Sequence changes in a nanobody designed against RsfS

The target is the ribosomal silencing factor RsfS from Pseudomonadota: MKNPPILAEQQTALAKTTLDDRKAENIVAINLVGKSSMAEAMLIATGTSRTHVLSLAEYTMQALKEAGAQIHGVEGTENGEWVLIDTGDIIVHIFQEEARELYRLDRLWAVNFDEPTDDEQLDLTANL

The starting nanobody, numbered sequentially along its chain, is: QVQLAESGGGLVQAGGSLRLSCAASGRLISLATIGWFRQAPGKERDFVAGIQVLLDNIYYADSVKGRFTITRDNYKNTLYLQMDSLKPEDTAVYYCKGRRLVYSPGGNPDVWGQGTLVTVSS

Here is the predicted structure of the unmutated complex.
Amino acid sequence: MKNPPILAEQQTALAKTTLDDRKAENIVAINLVGKSSMAEAMLIATGTSRTHVLSLAEYTMQALKEAGAQIHGVEGTENGEWVLIDTGDIIVHIFQEEARELYRLDRLWAVNFDEPTDDEQLDLTANL
Amino acid sequence: QVQLAESGGGLVQAGGSLRLSCAASGRLISLATIGWFRQAPGKERDFVAGIQVLLDNIYYADSVKGRFTITRDNYKNTLYLQMDSLKPEDTAVYYCKGRRLVYSPGGNPDVWGQGTLVTVSS
């Protein structure tokens, strides 16, 4: 196998290293294989300011592009409170601390490392 | 900002099938949930089926279980509703609705399509 495509595991490792090198805080990687059809992994990280969040996003996207990954979508770069990067294989979320606390992403999507709570079983008709 | 557009509605005989499409203008992963509602003449808008986008948790209204199936194409950012064994009471305007994952605090997280008419004749 001479030139394999960059795999989700490689993208995750690269994104994690980039975030760490650029001083992101509270980096969490979540395995989604068998749990999601949208991505094989999700990373969540915190930046200390709007400017830091935007910088983290830029460096992460740059590193992924240079390694041969595609950036299928980016959201939140205008505000810098919550940036989402979608490569088609992994999802990267970068928050300011206040935004991470406010939205509580892990509760909204039942993205926790143990078992979901009763709040994560919300009726779609009530929330749609 | 993601926008939704429905298609695939039309006239079909009872017992027949249709497939509705809901095309998103951006990535489906930018939505927390996406699903289908319908409104029959003179009635309130009712939930039909929906999916939690990240974790693939799918929900169906009791009236359509076993007859309707949600699927999606993540590459095309499109949600589908396969409607089988259609009955006259399924006649309605069908709407696609999404809830945005990323939005400003105090903003409106909901996005609706304009609807597509499904008519089931006896």
């Amino acid at each position: 196998m001479k030139n394999p495509p960059i795999l989700a595991e490689q993208q995750t490792a690269l994104a994690k290293t980039t975030l760490d090198d650029r001083k992101a805080e509270n980096i969490v990687a979540i395995n989604l294989v068998g749990k999601s059809s949208m991505a094989e992994a999700m990373l969540i990280a915190t930046g200390t300011s709007r400017t830091h969040v935007l910088s983290l996003a830029e460096y992460t996207m740059q590193a992924l592009k240079e390694a041969g990954a595609q950036i299928h979508g980016v959201e939140g770069t205008e505000n810098g409170e919550w940036v989402l990067i979608d490569t088609g294989d992994i999802i990267v979320h970068i928050f300011q601390e206040e935004a991470r606390e406010l939205y509580r992403l892990d509760r909204l999507w039942a993205v926790n490392f143990d078992e979901p709570t009763d709040d994560e079983q919300l009726d779609l008709t009530a929330n749609l | 900002q993601v926008q939704l557009a429905e298609s695939g509605g039309g006239l079909v005989q009872a017992g027949g099938s249709l497939r509705l499409s809901c095309a998103a203008s951006g990535r489906l992963i930018s939505l927390a949930t996406i699903g289908w509602f319908r409104q029959a003449p003179g009635k309130e808008r009712d939930f039909v089926a929906g999916i939690q986008v990240l974790l693939d948790n799918i929900y169906y209204a009791d009236s359509v279980k076993g007859r309707f199936t949600i699927t999606r194409d993540n590459y095309k950012n499109t949600l589908y509703l396969q409607m089988d064994s259609l009955k006259p009471e399924d006649t309605a305007v069908y709407y696609c609705k999404g809830r945005r994952l990323v939005y400003s605090p105090g903003g409106n997280p909901d996005v609706w399509g304009q609807g597509t008419l499904v008519t089931v004749s006896s």

Every structure and outcome described here reflects a computed view of the interface, and none is a laboratory measurement.

The first mutant, Y59L with K97L, is predicted to preserve the affinity of its parent, the starting design. In CDR2, L59 rests against target L124, whereas the tyrosine has no stable partner. In CDR3, K97 packs against target L128 and hydrogen bonds to its backbone, but L97 only grazes it. Binder P105 also loses contact with target L102. The gain and losses may offset one another, and neither swap is kept.

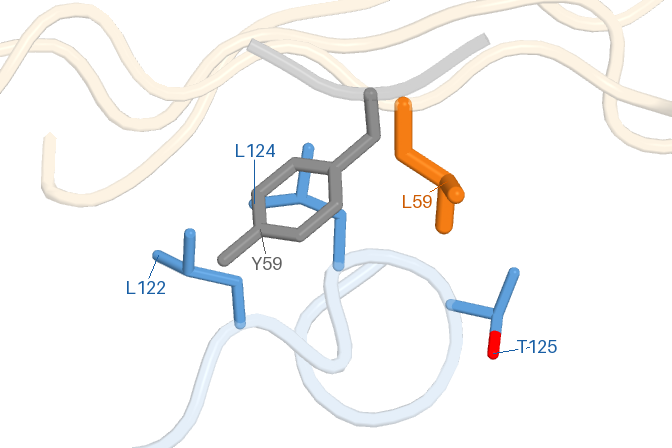
Y59L beside target L122, L124 and T125, with the old side chain in gray, the new one in orange and target residues in blue. In every panel, a dashed line is a polar contact in that particular model; a bond that most other predictions lack is treated as absent in the text.

Once I29Y and L101V are introduced, the nanobody becomes a weaker binder in the prediction. In the parent, I29 of CDR1 lies against target M38, D86 and I91, and L101 of CDR3 against target W82 and W109. The mutant cannot be placed reliably, so its contacts are unknown. Tyrosine may be too bulky or valine too short, but their effects cannot be separated, and both are dropped.

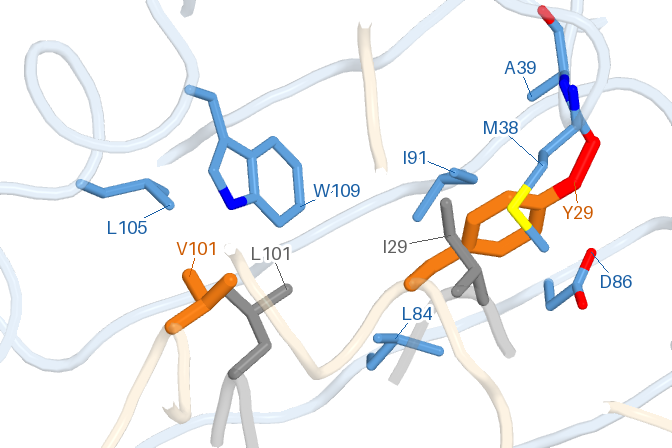
I29Y and L101V with target M38, D86, I91 and W109.

The mutant carrying S30N and L55D is expected to bind far less tightly than the parent. Binder S30 originally touches target E75, and L55 of CDR2 leans on target K35. No dependable pose emerges after the swaps. Although aspartate could in principle pair with lysine, it also replaces a nonpolar surface with a charge that is costly to bury, which may contribute to the decline. The parent stays.

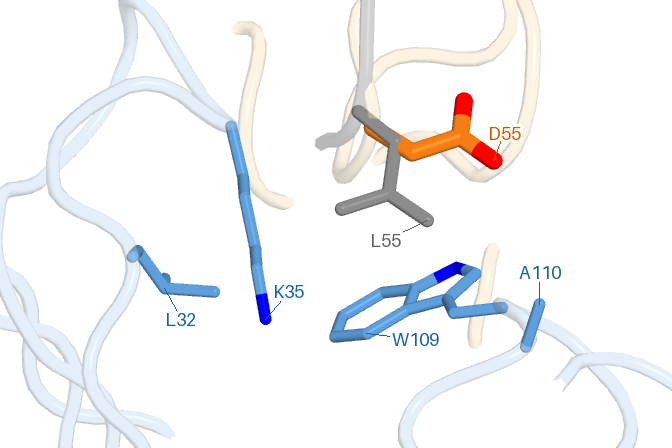
L55D, with the mutant laid onto the parent's pose, near target L32, K35 and W109.

Set against the parent, the L54K mutant is modelled as a far weaker binder. L54 in CDR2 makes a backbone hydrogen bond to target S36 and settles its side chain against target M42 and W109. With lysine, the binding mode becomes uncertain. A charged amine probably suits this methionine and tryptophan surface poorly, and leucine is retained.

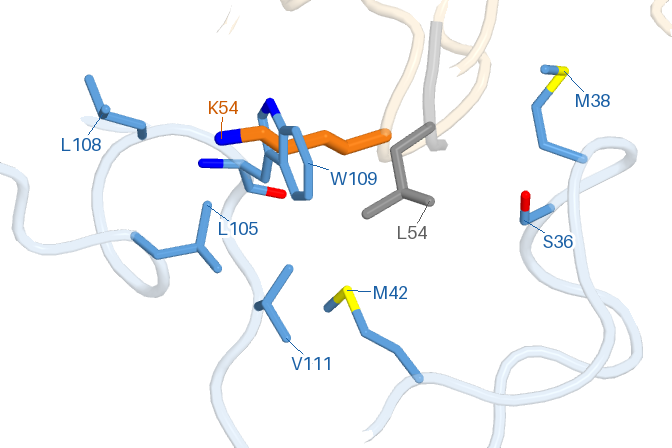
L54K, superimposed on the parent's pose, among target S36, M38, M42 and W109.

Incorporating Y103F and P105R is predicted to boost affinity. Binder Y103 makes a backbone hydrogen bond to the target's own Y103, whereas F103 packs against that residue. Further along CDR3, P105 gives up contacts with target L102 and Y103 as R105 forms a salt bridge to E98, on a target helix. Either the charge pair or the new ring packing could account for the gain. This mutant becomes the parent.

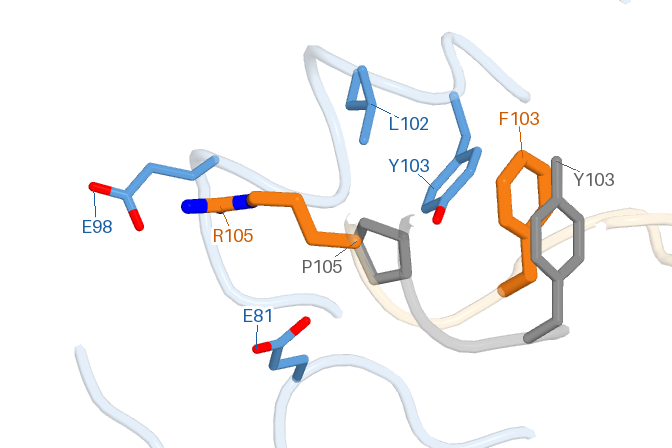
Y103F and P105R with target E98, L102 and Y103.

I29S, compared with this new parent, is predicted to enhance affinity greatly. The isoleucine lies against target M38, L84 and I91, while the serine hydrogen bonds to D86 on a target strand. The nanobody also repositions, gaining hydrogen bonds from its N74 to target S37 and from its S104 to target N79, along with packing of its L54 against target M42. A small polar side chain seems to satisfy the aspartate while letting other loops seat better. The swap is carried forward.

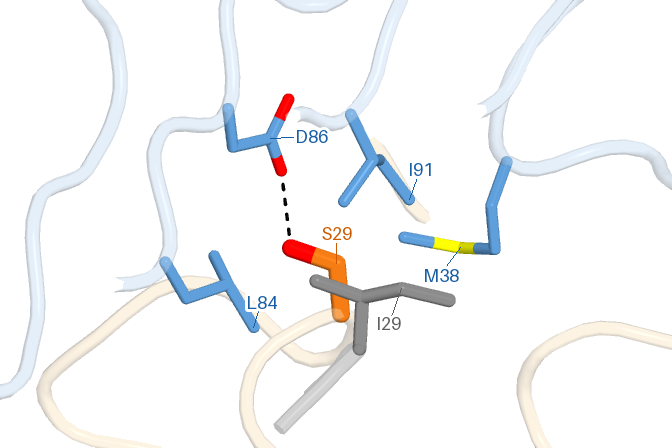
I29S beside target M38, L84, D86 and I91.

With S29L and L55D in place, the nanobody becomes a much weaker binder in the model. Leucine cannot reproduce the serine's hydrogen bond to target D86, and aspartate replaces a leucine that, in this parent, touches target F113. The mutant has no trustworthy pose. Both mutants containing L55D fare very poorly, but neither isolates it, and losing S29 is a plausible cause in itself. Both swaps are discarded.

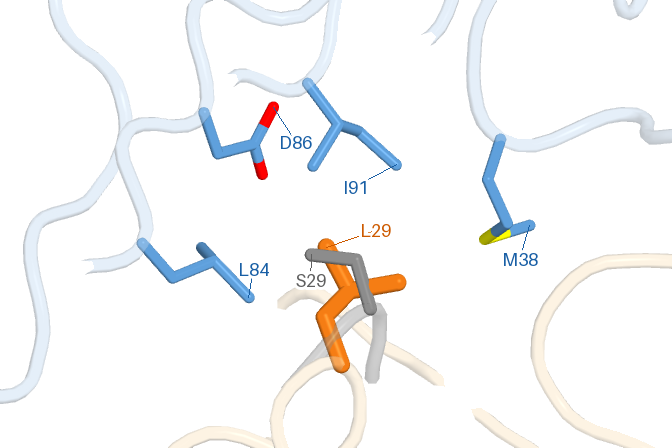
S29L with target M38, L84, D86 and I91.

The L54Y and S104D mutant is computed to bind less tightly than the parent. Y54 keeps the leucine's contacts with target S36, M42 and W109 and adds M38 and I91, while D104, like the serine, hydrogen bonds to target N79. The binder moves, however, and its T33 leaves target L124 while its V102 leaves target E75 and L84. Accommodating the larger ring may cost packing elsewhere, although the new charge could also matter. Neither swap is adopted.

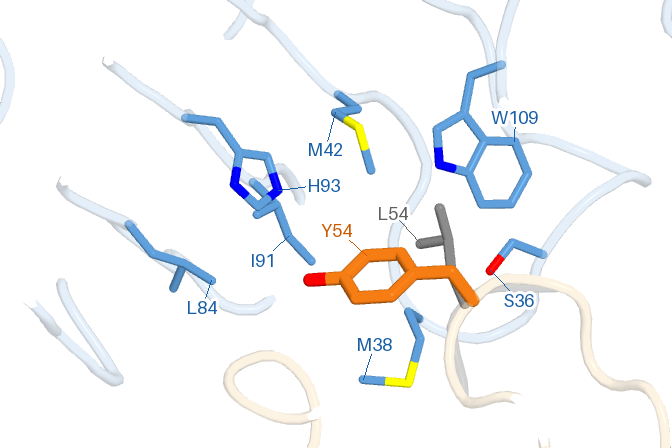
L54Y among target S36, M38, M42, I91 and W109.

Between L54I and the parent, the mutant is the weaker predicted binder. Isoleucine retains the backbone hydrogen bond to target S36 and the packing against M42 and W109, and it also reaches M38. Binder L55 gains contact with target W109, but the salt bridge from binder R105 to target E98 disappears. Hydrophobicity alone thus appears insufficient at position 54, where different branching may disturb the fit of other loops. Leucine stays.

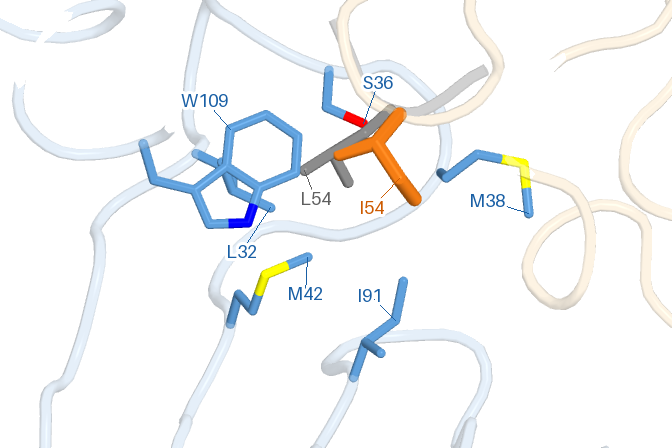
L54I beside target S36, M38, M42 and W109.

Introducing V102P and P109L is expected to raise affinity. V102 contacts target E75, W82 and L84, whereas P102 sits against target W82 and Y103. The pose adjusts, and binder F103 leaves target Y103 for E75, G76 and W82, so the neighboring CDR3 residues roughly exchange partners. Proline may hold the loop in a shape that favors this arrangement. Binder position 109 has no persistent contact before or after, though an indirect contribution remains possible. Both swaps pass into the parent.

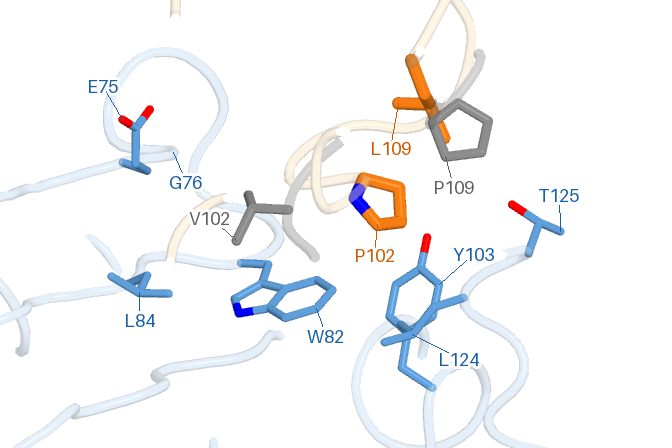
V102P and P109L with target E75, G76, W82, L84 and Y103.

R27N with F103Y is predicted to reduce affinity sharply relative to that parent. R27 in CDR1 packs against target H72 and D86 and forms a salt bridge with the latter. N27 still touches H72 and hydrogen bonds to its backbone and to D86, but the charge pair is gone. Binder Y103 gains a hydrogen bond to target E75 and loses the phenylalanine's contact with L84. The new hydrogen bonds apparently do not repay these losses, and the parent is kept.

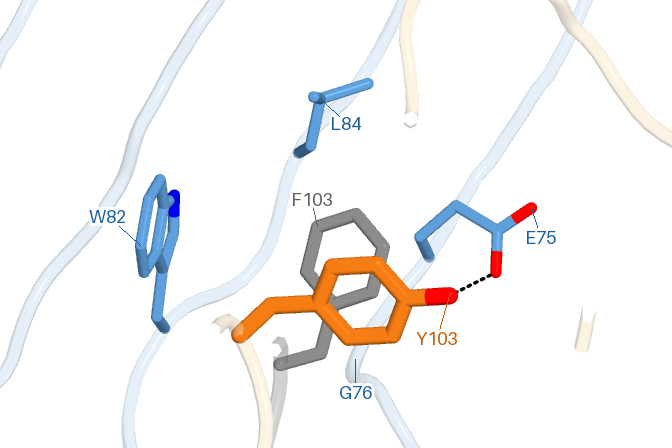
F103Y near target E75, G76, W82 and L84.

After Y59F, the modelled nanobody is neither a tighter nor a weaker binder. The tyrosine has no lasting contact, and the phenylalanine meets target L124, as leucine does in the first mutant. Since both cases are neutral, this contact probably adds little. The swap is not carried forward.

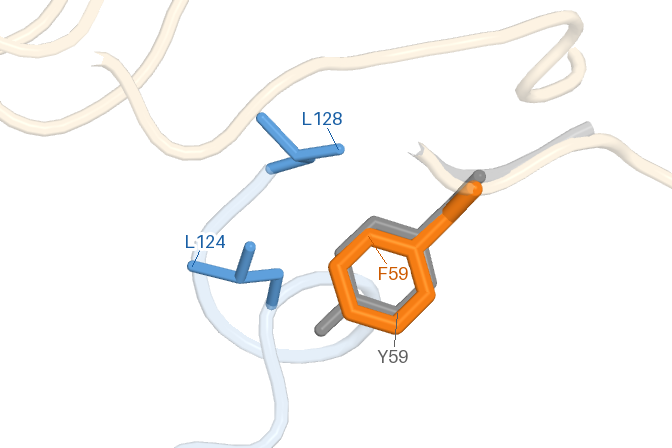
Y59F beside target L124 and L128.

The mutant combining D56N and P102V is predicted to bind much less tightly than the parent. D56 in CDR2 touches target S36 and hydrogen bonds to both the backbone and side chain of S37, whereas N56 makes no consistent contact. V102 returns to target E75, W82 and L84, while binder F103 withdraws from E75, G76 and L84 to target Y103. The mutant thus loses a polar anchor and undoes the CDR3 rearrangement, and both probably count. It is set aside.

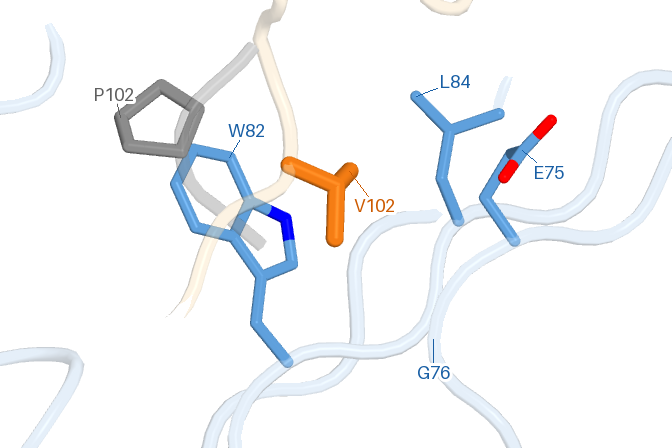
P102V, with the parent laid onto the mutant's pose, near target E75, W82 and L84.

Compared side by side, the D56E and L101F mutant and the parent are expected to bind about equally. E56 reproduces the aspartate's contacts with target S36 and S37, and F101 rests on target W82 as the leucine does. Taken with the preceding mutant, this suggests that a carboxylate at position 56 matters more than side chain length. The larger residue at 101 finds no additional partner, and the parent is unchanged.

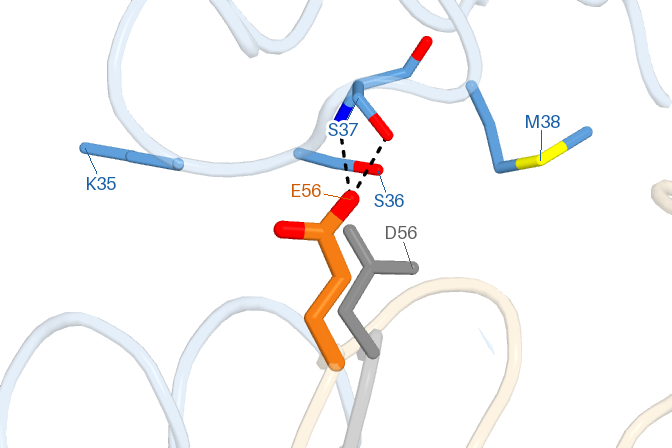
D56E alongside target K35, S36, S37 and M38.

Incorporating R99K and F103P lowers the predicted affinity. R99 only brushes target N127, and K99 has no regular partner. Binder P103 touches target W82 and Y103 but gives up the phenylalanine's contacts with E75, G76 and L84. The pose changes, and binder S104 no longer packs against target N79. Loss of the aromatic ring seems the likelier cause, although the swaps are not tested separately. Neither is kept.

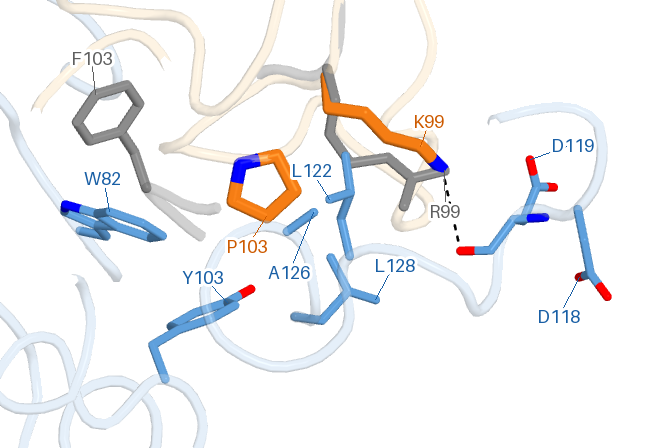
R99K and F103P, with the parent laid onto the mutant's pose, among target W82, Y103, A126 and L128.

S30G with F103Y is likewise computed to reduce affinity relative to the parent. Glycine loses the serine's contact with target E75, and the binder shifts. Its Y103 still covers target E75, G76 and W82 but again misses L84. Greater flexibility in CDR1 or a poorer fit of the hydroxylated ring could be responsible, and the parent stands.

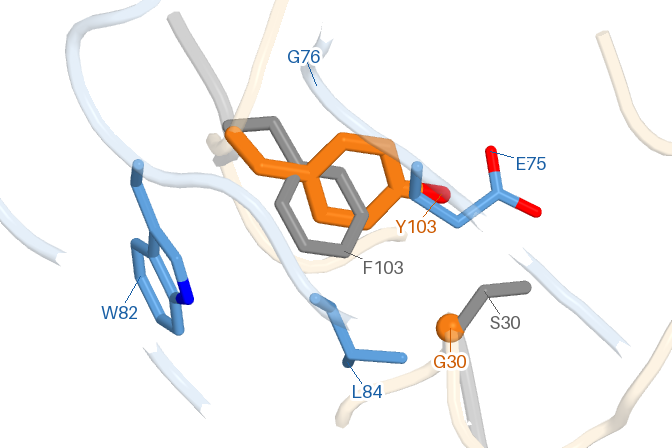
S30G and F103Y with target E75, G76, W82 and L84.

Once F103W is introduced, the nanobody becomes a weaker predicted binder. Tryptophan preserves the contacts with target E75, G76 and W82, but not with L84. Proline and tyrosine lose the same contact, and here no second swap complicates the comparison. Phenylalanine appears to have the size and shape to reach that leucine, and it is retained.

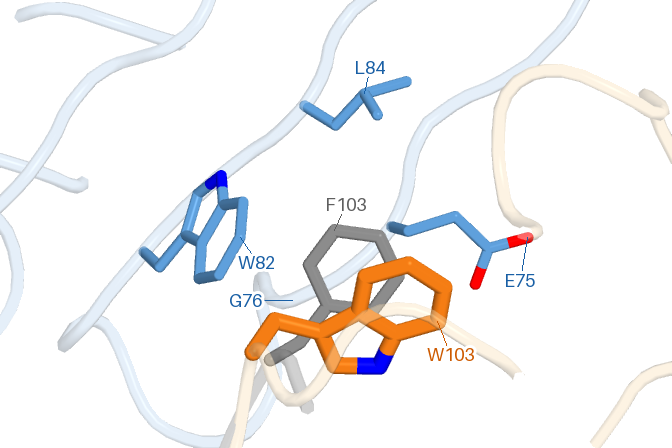
F103W beside target E75, G76, W82 and L84.

The best design overall carries I29S, V102P, Y103F, P105R and P109L. Its interface is modelled with confidence, and it is predicted to bind far more tightly than the starting nanobody.

Its sequence is: QVQLAESGGGLVQAGGSLRLSCAASGRLSSLATIGWFRQAPGKERDFVAGIQVLLDNIYYADSVKGRFTITRDNYKNTLYLQMDSLKPEDTAVYYCKGRRLPFSRGGNLDVWGQGTLVTVSS

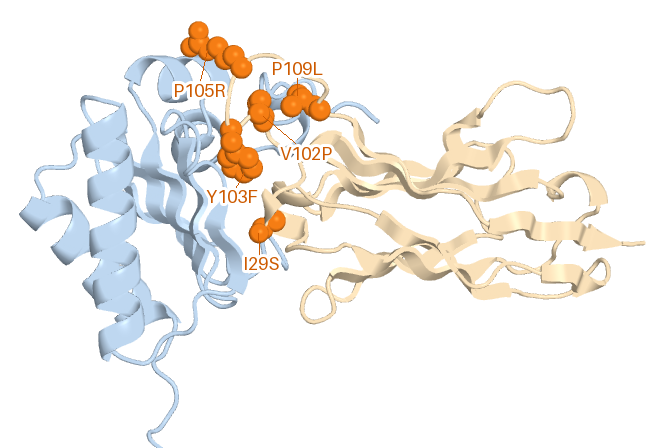
The whole final complex, with the target in pale blue, the binder in pale orange and side chains that differ from the start as orange spheres.

The predictions favor a binder that engages RsfS through all three CDRs. In CDR1, they prefer a small hydrogen bond donor at position 29 and arginine at 27, both directed at target D86, with S30 against target E75. Serine at 29 is the only improvement traced to a single swap. In CDR2, they favor leucine at 54 against target M42 and W109, a nonpolar neighbor at 55, and aspartate or glutamate at 56 to hold target S37, which the binder's framework residues R72 and N74 also engage. In CDR3, leucine or phenylalanine at 101 and proline at 102 gather around target W82, phenylalanine at 103 reaches target L84, S104 bonds to target N79, and arginine at 105 pairs with target E98.

The predictions disfavor lysine, and even isoleucine, at binder position 54, as well as tryptophan at 103. Less directly, since the evidence comes from paired swaps, they argue against bulk at 29, tyrosine at 54, aspartate at 55, loss of charge at 27 or 56, and tyrosine or proline at 103. Extra packing from binder position 59 onto target L124 brings no evident predicted benefit.